Researcher: The target is a bacterial acylphosphatase: MKTGMHCVIYGRVQGVGFRQSTQKKAQALGVGGWVRNCENGSVELVAAGEQVAVQALVDWLEQGPLLAEVTQLEINPLTHFESFETFKVMAD

The starting antibody Fv, numbered sequentially along each chain, is: VH: QVQLQESGPGLVKPSETLSLTCTVSGGSYSKYPDSWIRQPPGKGLEWIGYISYKGNTKYNPSLRSRVTISVDTSKNQFSLKLSSVTAADTAVYYCARYSTSDDEPYQPEIIWGQGTMVTVSS VL: DIQMTQSPSSLSASVGDRVTITCQASQDDGAYLNWYQQKPGKAPKLLIYDDDDLHTGVPSRFSGSGSGTDFTFTISSLQPEDIATYYCQQVSLDNTTFGLGTKVDIK

Structure prediction before any mutation:
């Protein structure tokens, strides 16, 4: 069963390897999509794939990598999402 | 300006417990992950562990059985205890705070203490 | 346990030379790399974070590249003030490990 999620992660989440760690997690779970740094200091992503795998990625976002401190996580299911072959780290 | 200062005994006997305190001054406290890092004389850096602002700890696996990091928010301090020390634990010990700049680019701003030399000797 | 192999352990080069330092992680365990410069008696200074992002105020002659387990730090044109020891730091989900360092001298 396929699903798509749009997430915005707030906190001390830039400069702590959040994008790279998210890519590694997504690759390990077989989840496609992308992640980027936002101008307001947050991290934004789109994740698409099997429902269980996408949920596992989203659950991990609450903790993030070792040096990150996540204070708020916005999660929005997507009714319309594309298929992704890979998970990409987007340029600033 | 936030400043970190290590304090504690500079000489510790083998088999005893090394105990250090990092005092944080000049700003907000307890909202940042705080780390202990050490450097043996003439050698590289070794991460000991950290405590998150939520109070969760993570320790270097090689030291985990001997390390305790704790926080005292009323004194704006965090502490390191390293048990059963040997000469191999002789090092400069740093406390460090991992924070982030307030504006773009939102980059890490690592605040280090001055470091304190601890010698383990009979 | 992640092990970091940093090479070389020391080097000497002339002013203006390109200097290359490598770090290899034993596992690709969600790792990213930071690079630090440390001068004697001082705490380390962060130069590069998140593999290749240059910290504000760091000269553009410094750069980082690589991903996964293989990372490279480059000084495009060595300057006298670049005499220092350089360390990589790998950060994983639950641990962080420094390389053993590379001493850089001017010959």
């Amino acid at each position: 069963m396929k699903t798509g999620m749009h997430c915005v992660i707030y906190g001390r989440v830039q400069g702590v390897g959040f994008r790279q760690s998210t890519q590694k997690k997504a690759q390990a779970l077989g989840v496609g999509g992308w992640v980027r740094n936002c101008e307001n200091g947050s991290v934004e992503l789109v994740a698409a794939g099997e429902q269980v795998a996408v949920q596992a990625l989203v659950d991990w976002l609450e903790q993030g990598p070792l040096l990150a401190e996540v204070t708020q996580l916005e999660i929005n299911p997507l009714t319309h999402f594309e298929s992704f072959e890979t998970f990409k780290v987007m340029a600033d | 300006q936030v400043q970190l200062q290590e304090s504690g005994p500079g000489l510790v006997k083998p088999s005893e417990t090394l105990s250090l305190t990092c005092t944080v001054s000049g700003g907000s406290y307890s909202k940042y992950p705080d780390s202990w890092i050490r450097q043996p004389p003439g050698k590289g850096l070794e991460w000991i562990g950290y405590i998150s602002y939520k109070g969760n700890t993570k320790y270097n696996p090689s030291l985990r059985s001997r390390v305790t990091i704790s926080v005292d928010t009323s004194k704006n301090q965090f502490s390191l205890k390293l048990s059963s020390v040997t000469a191999a634990d002789t090092a400069v010990y740093y406390c460090a705070r991992y924070s982030t700049s307030d504006d773009e680019p939102y980059q890490p701003e690592i605040i280090w203490g001055q470091g304190t030399m601890v010698t383990v000797s009979s | 346990d992640i092990q970091m192999t940093q090479s070389p352990s020391s080097l000497s080069a002339s002013v203006g030379d390109r200097v290359t330092i490598t770090c290899q992680a034993s596992q690709d365990d969600g790792a990213y790399l930071n690079w630090y410069q440390q001068k004697p008696g001082k705490a380390p200074k962060l130069l590069i974070y998140d593999d290749d992002d240059l910290h504000t105020g760091v000269p553009s002659r410094f750069s980082g590249s690589g991903s996964g387990t293989d990372f490279t730090f480059t000084i495009s044109s060595l300057q006298p003030e670049d005499i220092a020891t350089y360390y990589c730091q790998q950060v994983s989900l639950d641990n962080t490990t420094f390389g053993l360092g590379t001493k850089v001298d001017i010959k």

Modeller: All structures and binding outcomes here are computed, not measured.

Researcher: Does the heavy D103R mutant lose or gain predicted affinity relative to the start?

Modeller: It gains predicted affinity and becomes the baseline. Neither aspartate nor arginine at this CDR-H3 position keeps a steady hold on the target, so the contacts don't explain the gain.

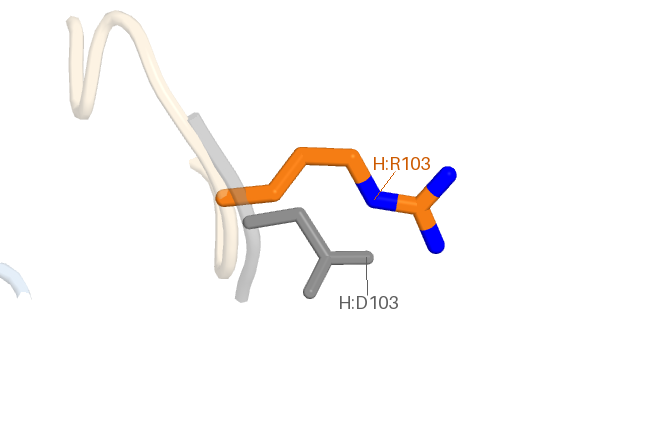
Heavy D103R, with no target residue close enough to draw; close-ups show old side chains gray, new ones orange and target residues blue. These views use one predicted model apiece and draw its polar contacts as dashes; the text counts only contacts that most of the models share.

Researcher: Does heavy P105E make the modelled binder stickier?

Modeller: No, it is predicted to be less sticky. Both proline and glutamate only graze target Gln14, but neighbouring heavy Glu104 loses contact with target Glu39. The rigid proline may help shape CDR-H3.

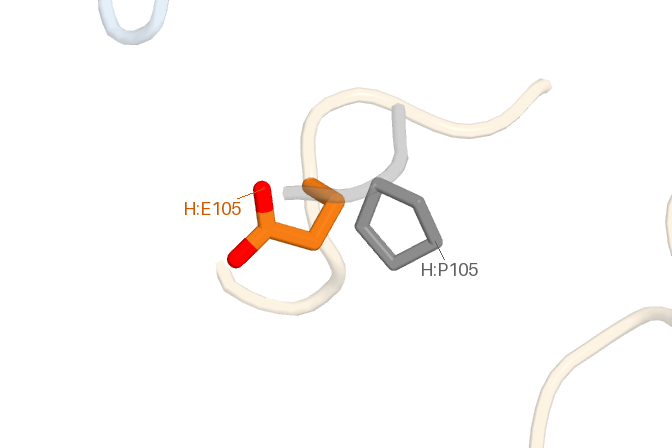
Heavy P105E, with no target residue close enough to draw.

Researcher: True or false: heavy Y98R boosts predicted affinity.

Modeller: False; predicted affinity falls sharply. The CDR-H3 tyrosine rests against target Leu67, and a charged arginine probably suits that greasy neighbour poorly. The mutant has no reliable placement on the target.

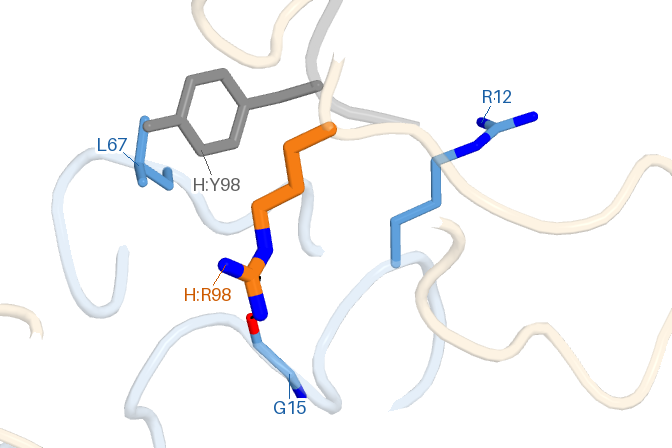
Heavy Y98R beside target Arg12, Gly15 and Leu67.

Researcher: Is light T96I expected to bind better or worse than the baseline?

Modeller: Better, by prediction, and it is carried forward. This CDR-L3 position keeps its contact with target Leu66, and replacing threonine's polar hydroxyl with hydrocarbon plausibly suits the leucine. Heavy Pro33 also gains contact with target Leu67, though light Leu93 leaves target Trp60.

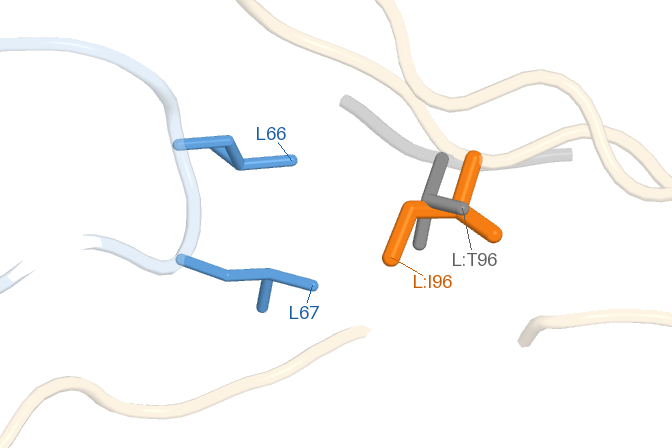
Light T96I beside target Leu66 and Leu67.

Researcher: For predicted binding, is heavy Y98G + heavy Y106P + light A31M an upgrade or a downgrade?

Modeller: A large predicted downgrade. In the baseline, heavy Tyr98 touches target Leu67 and hydrogen-bonds to the Gly15 backbone. Heavy Tyr106 lies against target Gln14, Asn40 and Gly41 and bonds to the Glu39 backbone, while light Ala31 meets target Ser21. Removing both rings probably costs much of that grip, but the mutant's placement is uncertain and no single substitution can be blamed.

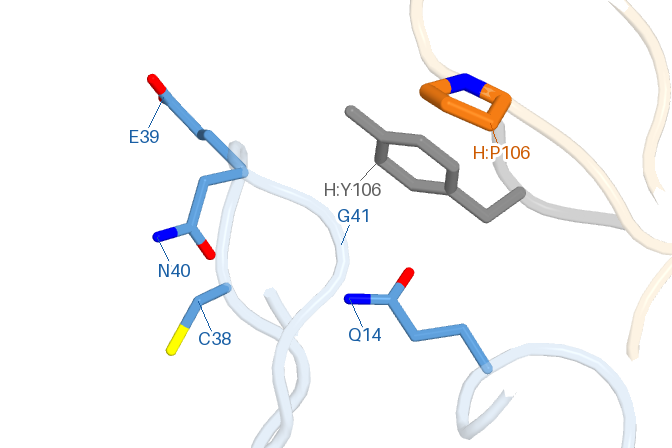
Heavy Y106P, laid onto the earlier design's pose, with target Gln14, Glu39, Asn40 and Gly41.

Researcher: Does heavy Y98M + light A31L + light N95S lose or gain predicted affinity?

Modeller: It loses a great deal of predicted affinity. Heavy Met98 keeps none of the tyrosine's contacts. Light Leu31 reaches target Lys24 as well as Ser21, and light position 95 still only brushes target Leu66. Losing heavy Tyr98 is the likely cause, given the arginine mutant, though it isn't isolated here.

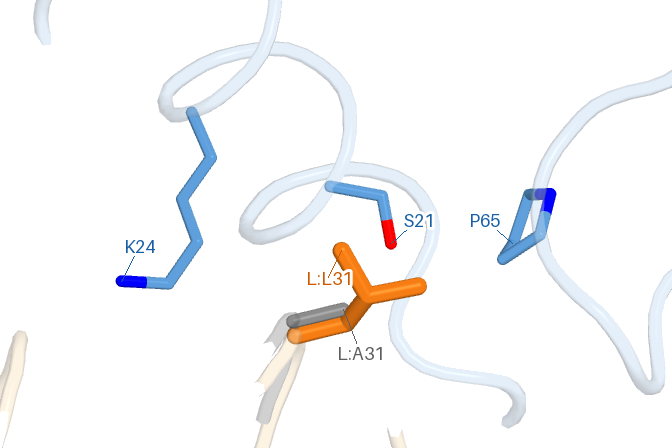
Light A31L beside target Ser21, Lys24 and Pro65.

Researcher: Does light V91W make the modelled binder stickier?

Modeller: No, far less sticky in the prediction. The CDR-L3 valine sits against target Leu66, whereas the mutant finds no dependable binding position. Tryptophan is hydrophobic too, but probably too bulky here.

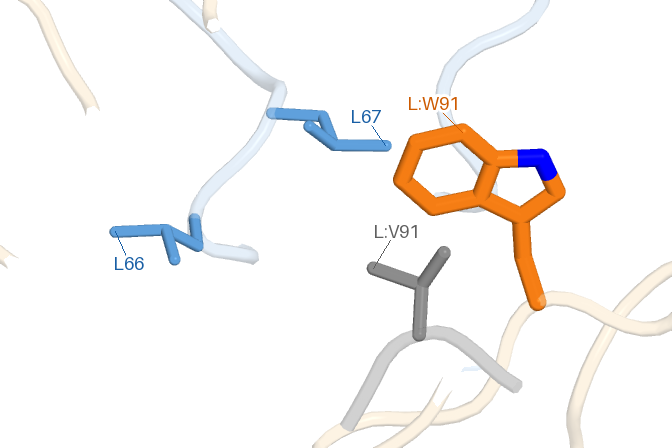
Light V91W beside target Leu66 and Leu67.

Researcher: True or false: light Y49S raises predicted affinity.

Modeller: False; predicted affinity drops steeply. This framework tyrosine covers target Gly15, and serine makes no lasting contact. Heavy Tyr98 and light Asp50 lose their hold on that glycine too. Glycine leaves its backbone exposed, which likely suits a flat ring.

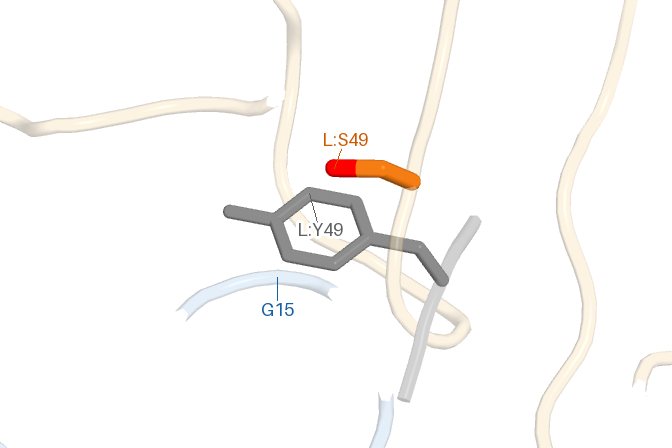
Light Y49S beside target Gly15.

Researcher: Should light D53N bind better or worse than the baseline?

Modeller: Much worse, as modelled. The CDR-L2 aspartate forms a salt bridge with target Arg19; asparagine loses it, and light Asp50's bridge to the same arginine goes too. The two side chains are similar in size, which points to the charge.

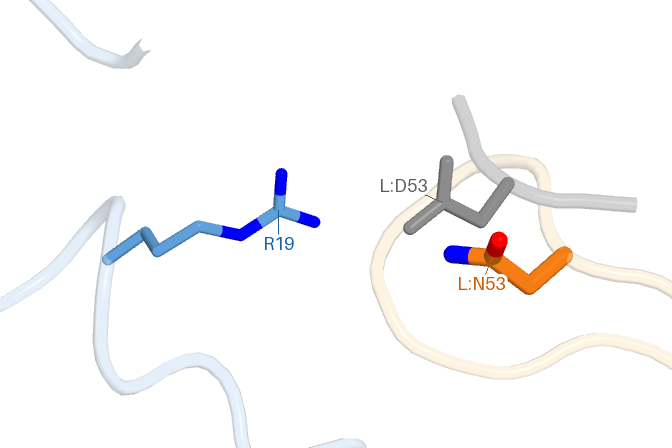
Light D53N beside target Arg19.

Researcher: Is heavy Y32S a predicted upgrade or downgrade?

Modeller: Neither; a sideways move in predicted binding, so the tyrosine stays. Its ring in CDR-H1 leans on target Arg12, which serine hardly reaches. That contact apparently contributes little.

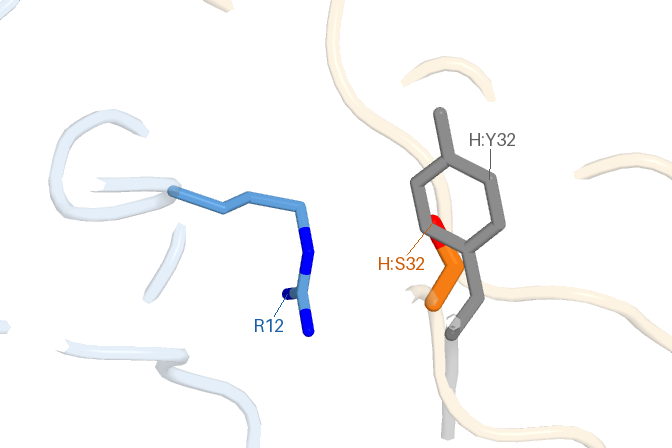
Heavy Y32S beside target Arg12.

Researcher: Does heavy P108L lose or gain predicted affinity?

Modeller: It loses heavily in the prediction. Leucine touches target Gly15 as proline does, but heavy Tyr98 loses its hydrogen bond to that glycine and heavy Pro33 leaves target Leu67. The compact proline may hold CDR-H3 in a shape that supports those contacts.

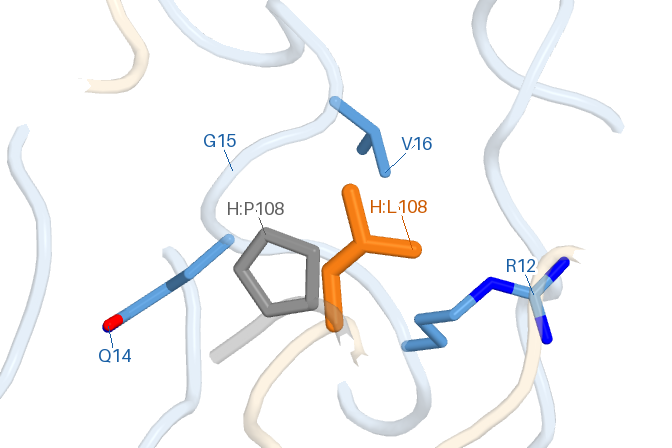
Heavy P108L, with the old binder laid onto the new pose, near target Arg12, Gln14, Gly15 and Val16.

Researcher: Does light S92V make the modelled binder stickier?

Modeller: No, it is predicted to be about equally sticky and isn't kept. Serine and valine both just skim target Leu66, so the extra hydrocarbon seems to have little to press against.

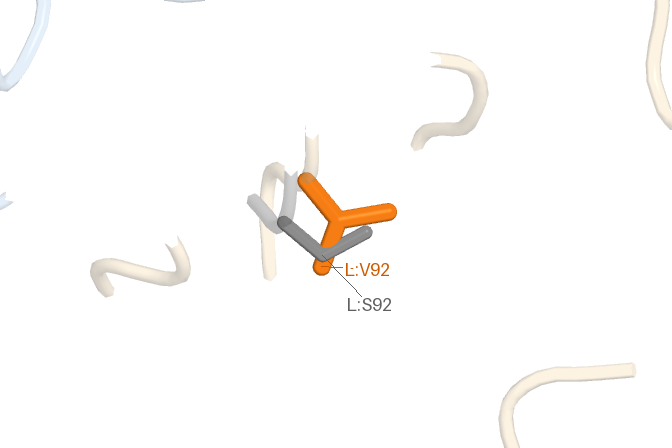
Light S92V, with no target residue close enough to draw.

Researcher: True or false: light D94E boosts predicted affinity.

Modeller: False; predicted affinity stays level, and the aspartate remains. The longer glutamate keeps the charge and the same glancing contact with target Leu66, gaining no partner.

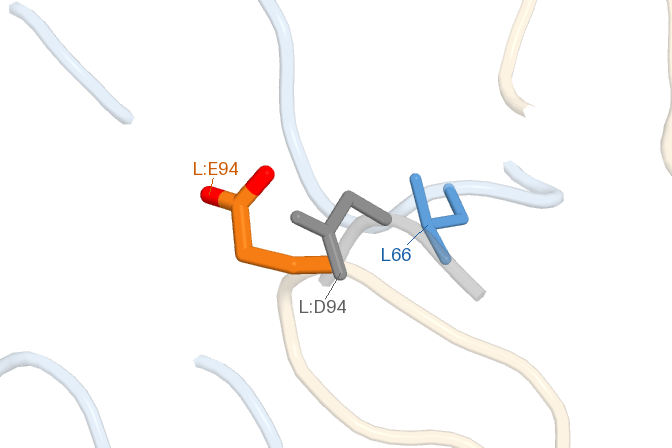
Light D94E near target Leu66.

Researcher: Would light A31L + L93E + N95T be expected to bind better or worse?

Modeller: Better, by prediction, and it becomes the baseline. In CDR-L3, Leu93 only grazes target Ser21, Trp60 and Leu66, whereas Glu93 forms a salt bridge with Lys25 on a target helix. Light position 31 still meets target Ser21, and light position 95 stays marginal. The new charge pair is a plausible reason, but no mutant separates these substitutions.

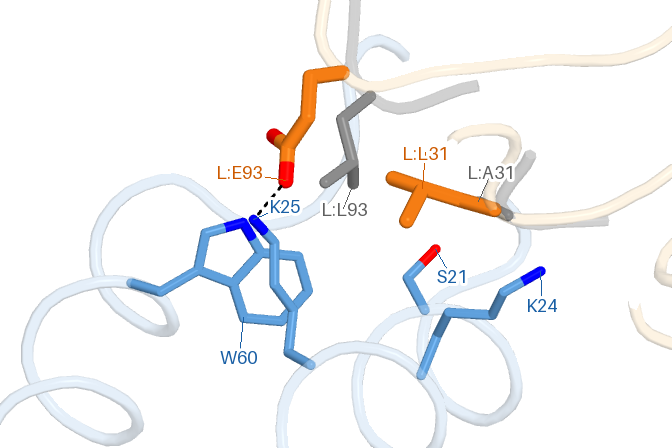
Light A31L and L93E with target Ser21, Lys24, Lys25 and Trp60.

Researcher: For predicted binding, is light D53H an upgrade or a downgrade?

Modeller: A predicted downgrade. Histidine trades the salt bridge for hydrogen bonds to target Arg19 and Asp92, and light Asp50 again loses its bridge. As with asparagine, a polar but largely neutral side chain seems unable to replace the negative charge.

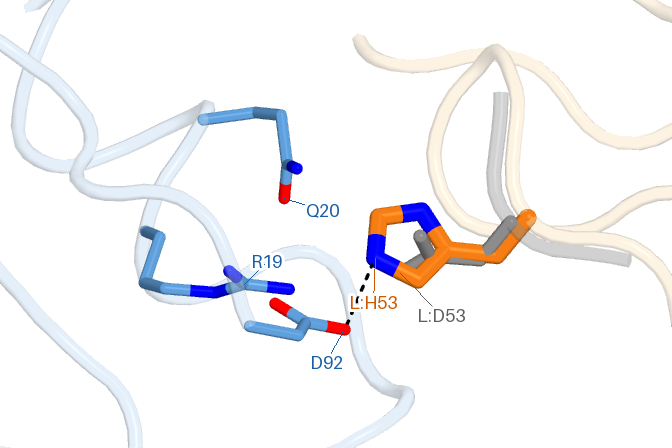
Light D53H with target Arg19, Gln20 and Asp92.

Researcher: Does heavy Y50T lose or gain predicted affinity?

Modeller: Neither, in the prediction, so it isn't adopted. The CDR-H2 tyrosine contacts target Leu66 and Leu67 and bonds to the Leu66 backbone, while threonine scarcely reaches Leu67. New contacts may compensate: heavy Tyr53 shifts toward target Ala68 and Val70, and heavy Lys54 bonds to target Gln63.

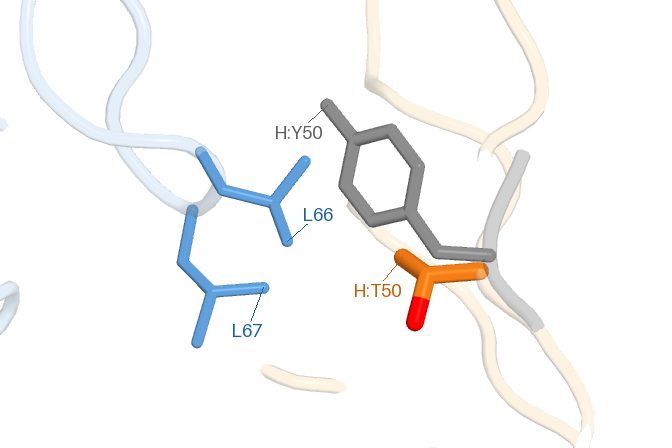
Heavy Y50T beside target Leu66 and Leu67.

Researcher: Does light D50Y make the modelled binder stickier?

Modeller: No, it is predicted to be far less sticky. The CDR-L2 aspartate touches target Gly15, bonds to the Gly17 backbone and pairs with Arg19. Tyrosine bonds to the backbone from Gly15 through Gly17 and touches Val16 and Gln20, but gives up the salt bridge. The added contacts apparently cannot make up for the lost charge.

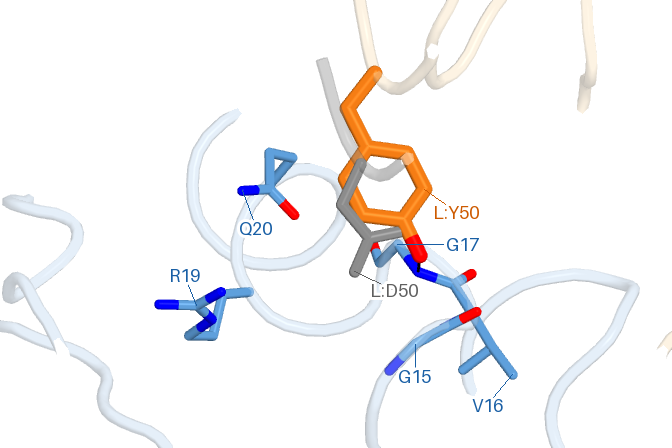
Light D50Y with target Gly15, Val16, Gly17, Arg19 and Gln20.

Researcher: True or false: heavy Y106W raises predicted affinity.

Modeller: False; predicted affinity holds level, and the tyrosine stays. Tryptophan preserves the contacts with target Gln14, Asn40 and Gly41 and the bond to the Glu39 backbone. Either ring appears to fit.

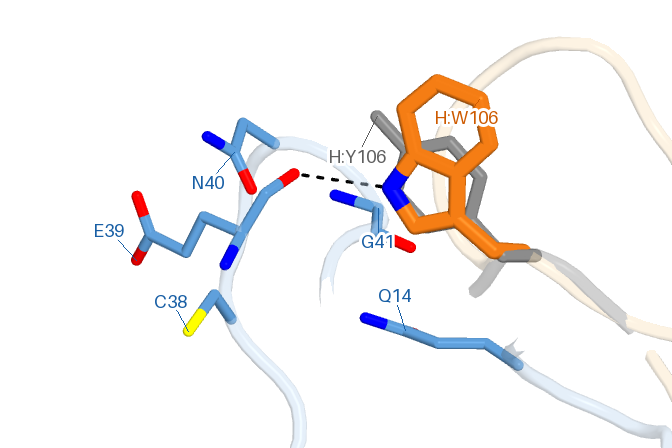
Heavy Y106W with target Gln14, Glu39, Asn40 and Gly41.

Researcher: Which design comes out best overall?

Modeller: The one carrying heavy D103R and light A31L + L93E + N95T + T96I. It is predicted to bind far better than the start, with a confidently modelled interface: VH: QVQLQESGPGLVKPSETLSLTCTVSGGSYSKYPDSWIRQPPGKGLEWIGYISYKGNTKYNPSLRSRVTISVDTSKNQFSLKLSSVTAADTAVYYCARYSTSDREPYQPEIIWGQGTMVTVSS VL: DIQMTQSPSSLSASVGDRVTITCQASQDDGLYLNWYQQKPGKAPKLLIYDDDDLHTGVPSRFSGSGSGTDFTFTISSLQPEDIATYYCQQVSEDTITFGLGTKVDIK

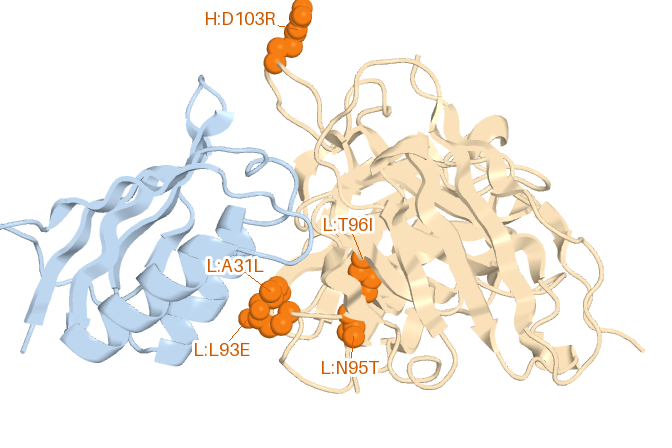
The final complex, with the target pale blue, the binder pale orange and side chains that differ from the start as orange spheres.

Researcher: What does this target want from a binder?

Modeller: The predictions favor acidic residues facing its basic helix: aspartates at light 50 and 53 for target Arg19 and, less certainly, glutamate at light 93 for target Lys25. Around target Gly15 they favor light Tyr49 and heavy Pro108. Target Leu66 and Leu67 suit heavy Tyr98 and modestly sized hydrophobic side chains, light Val91 and Ile96. At heavy 106, tyrosine or tryptophan serves, and arginine is favored over aspartate at heavy 103 for reasons the contacts don't show.

Heavy 32 and 50 and light 92 and 94 tolerate the substitutions tried. The predictions argue against neutralizing the aspartates facing target Arg19, replacing heavy Tyr98 or light Tyr49, crowding light 91, or removing the heavy prolines at 105 and 108.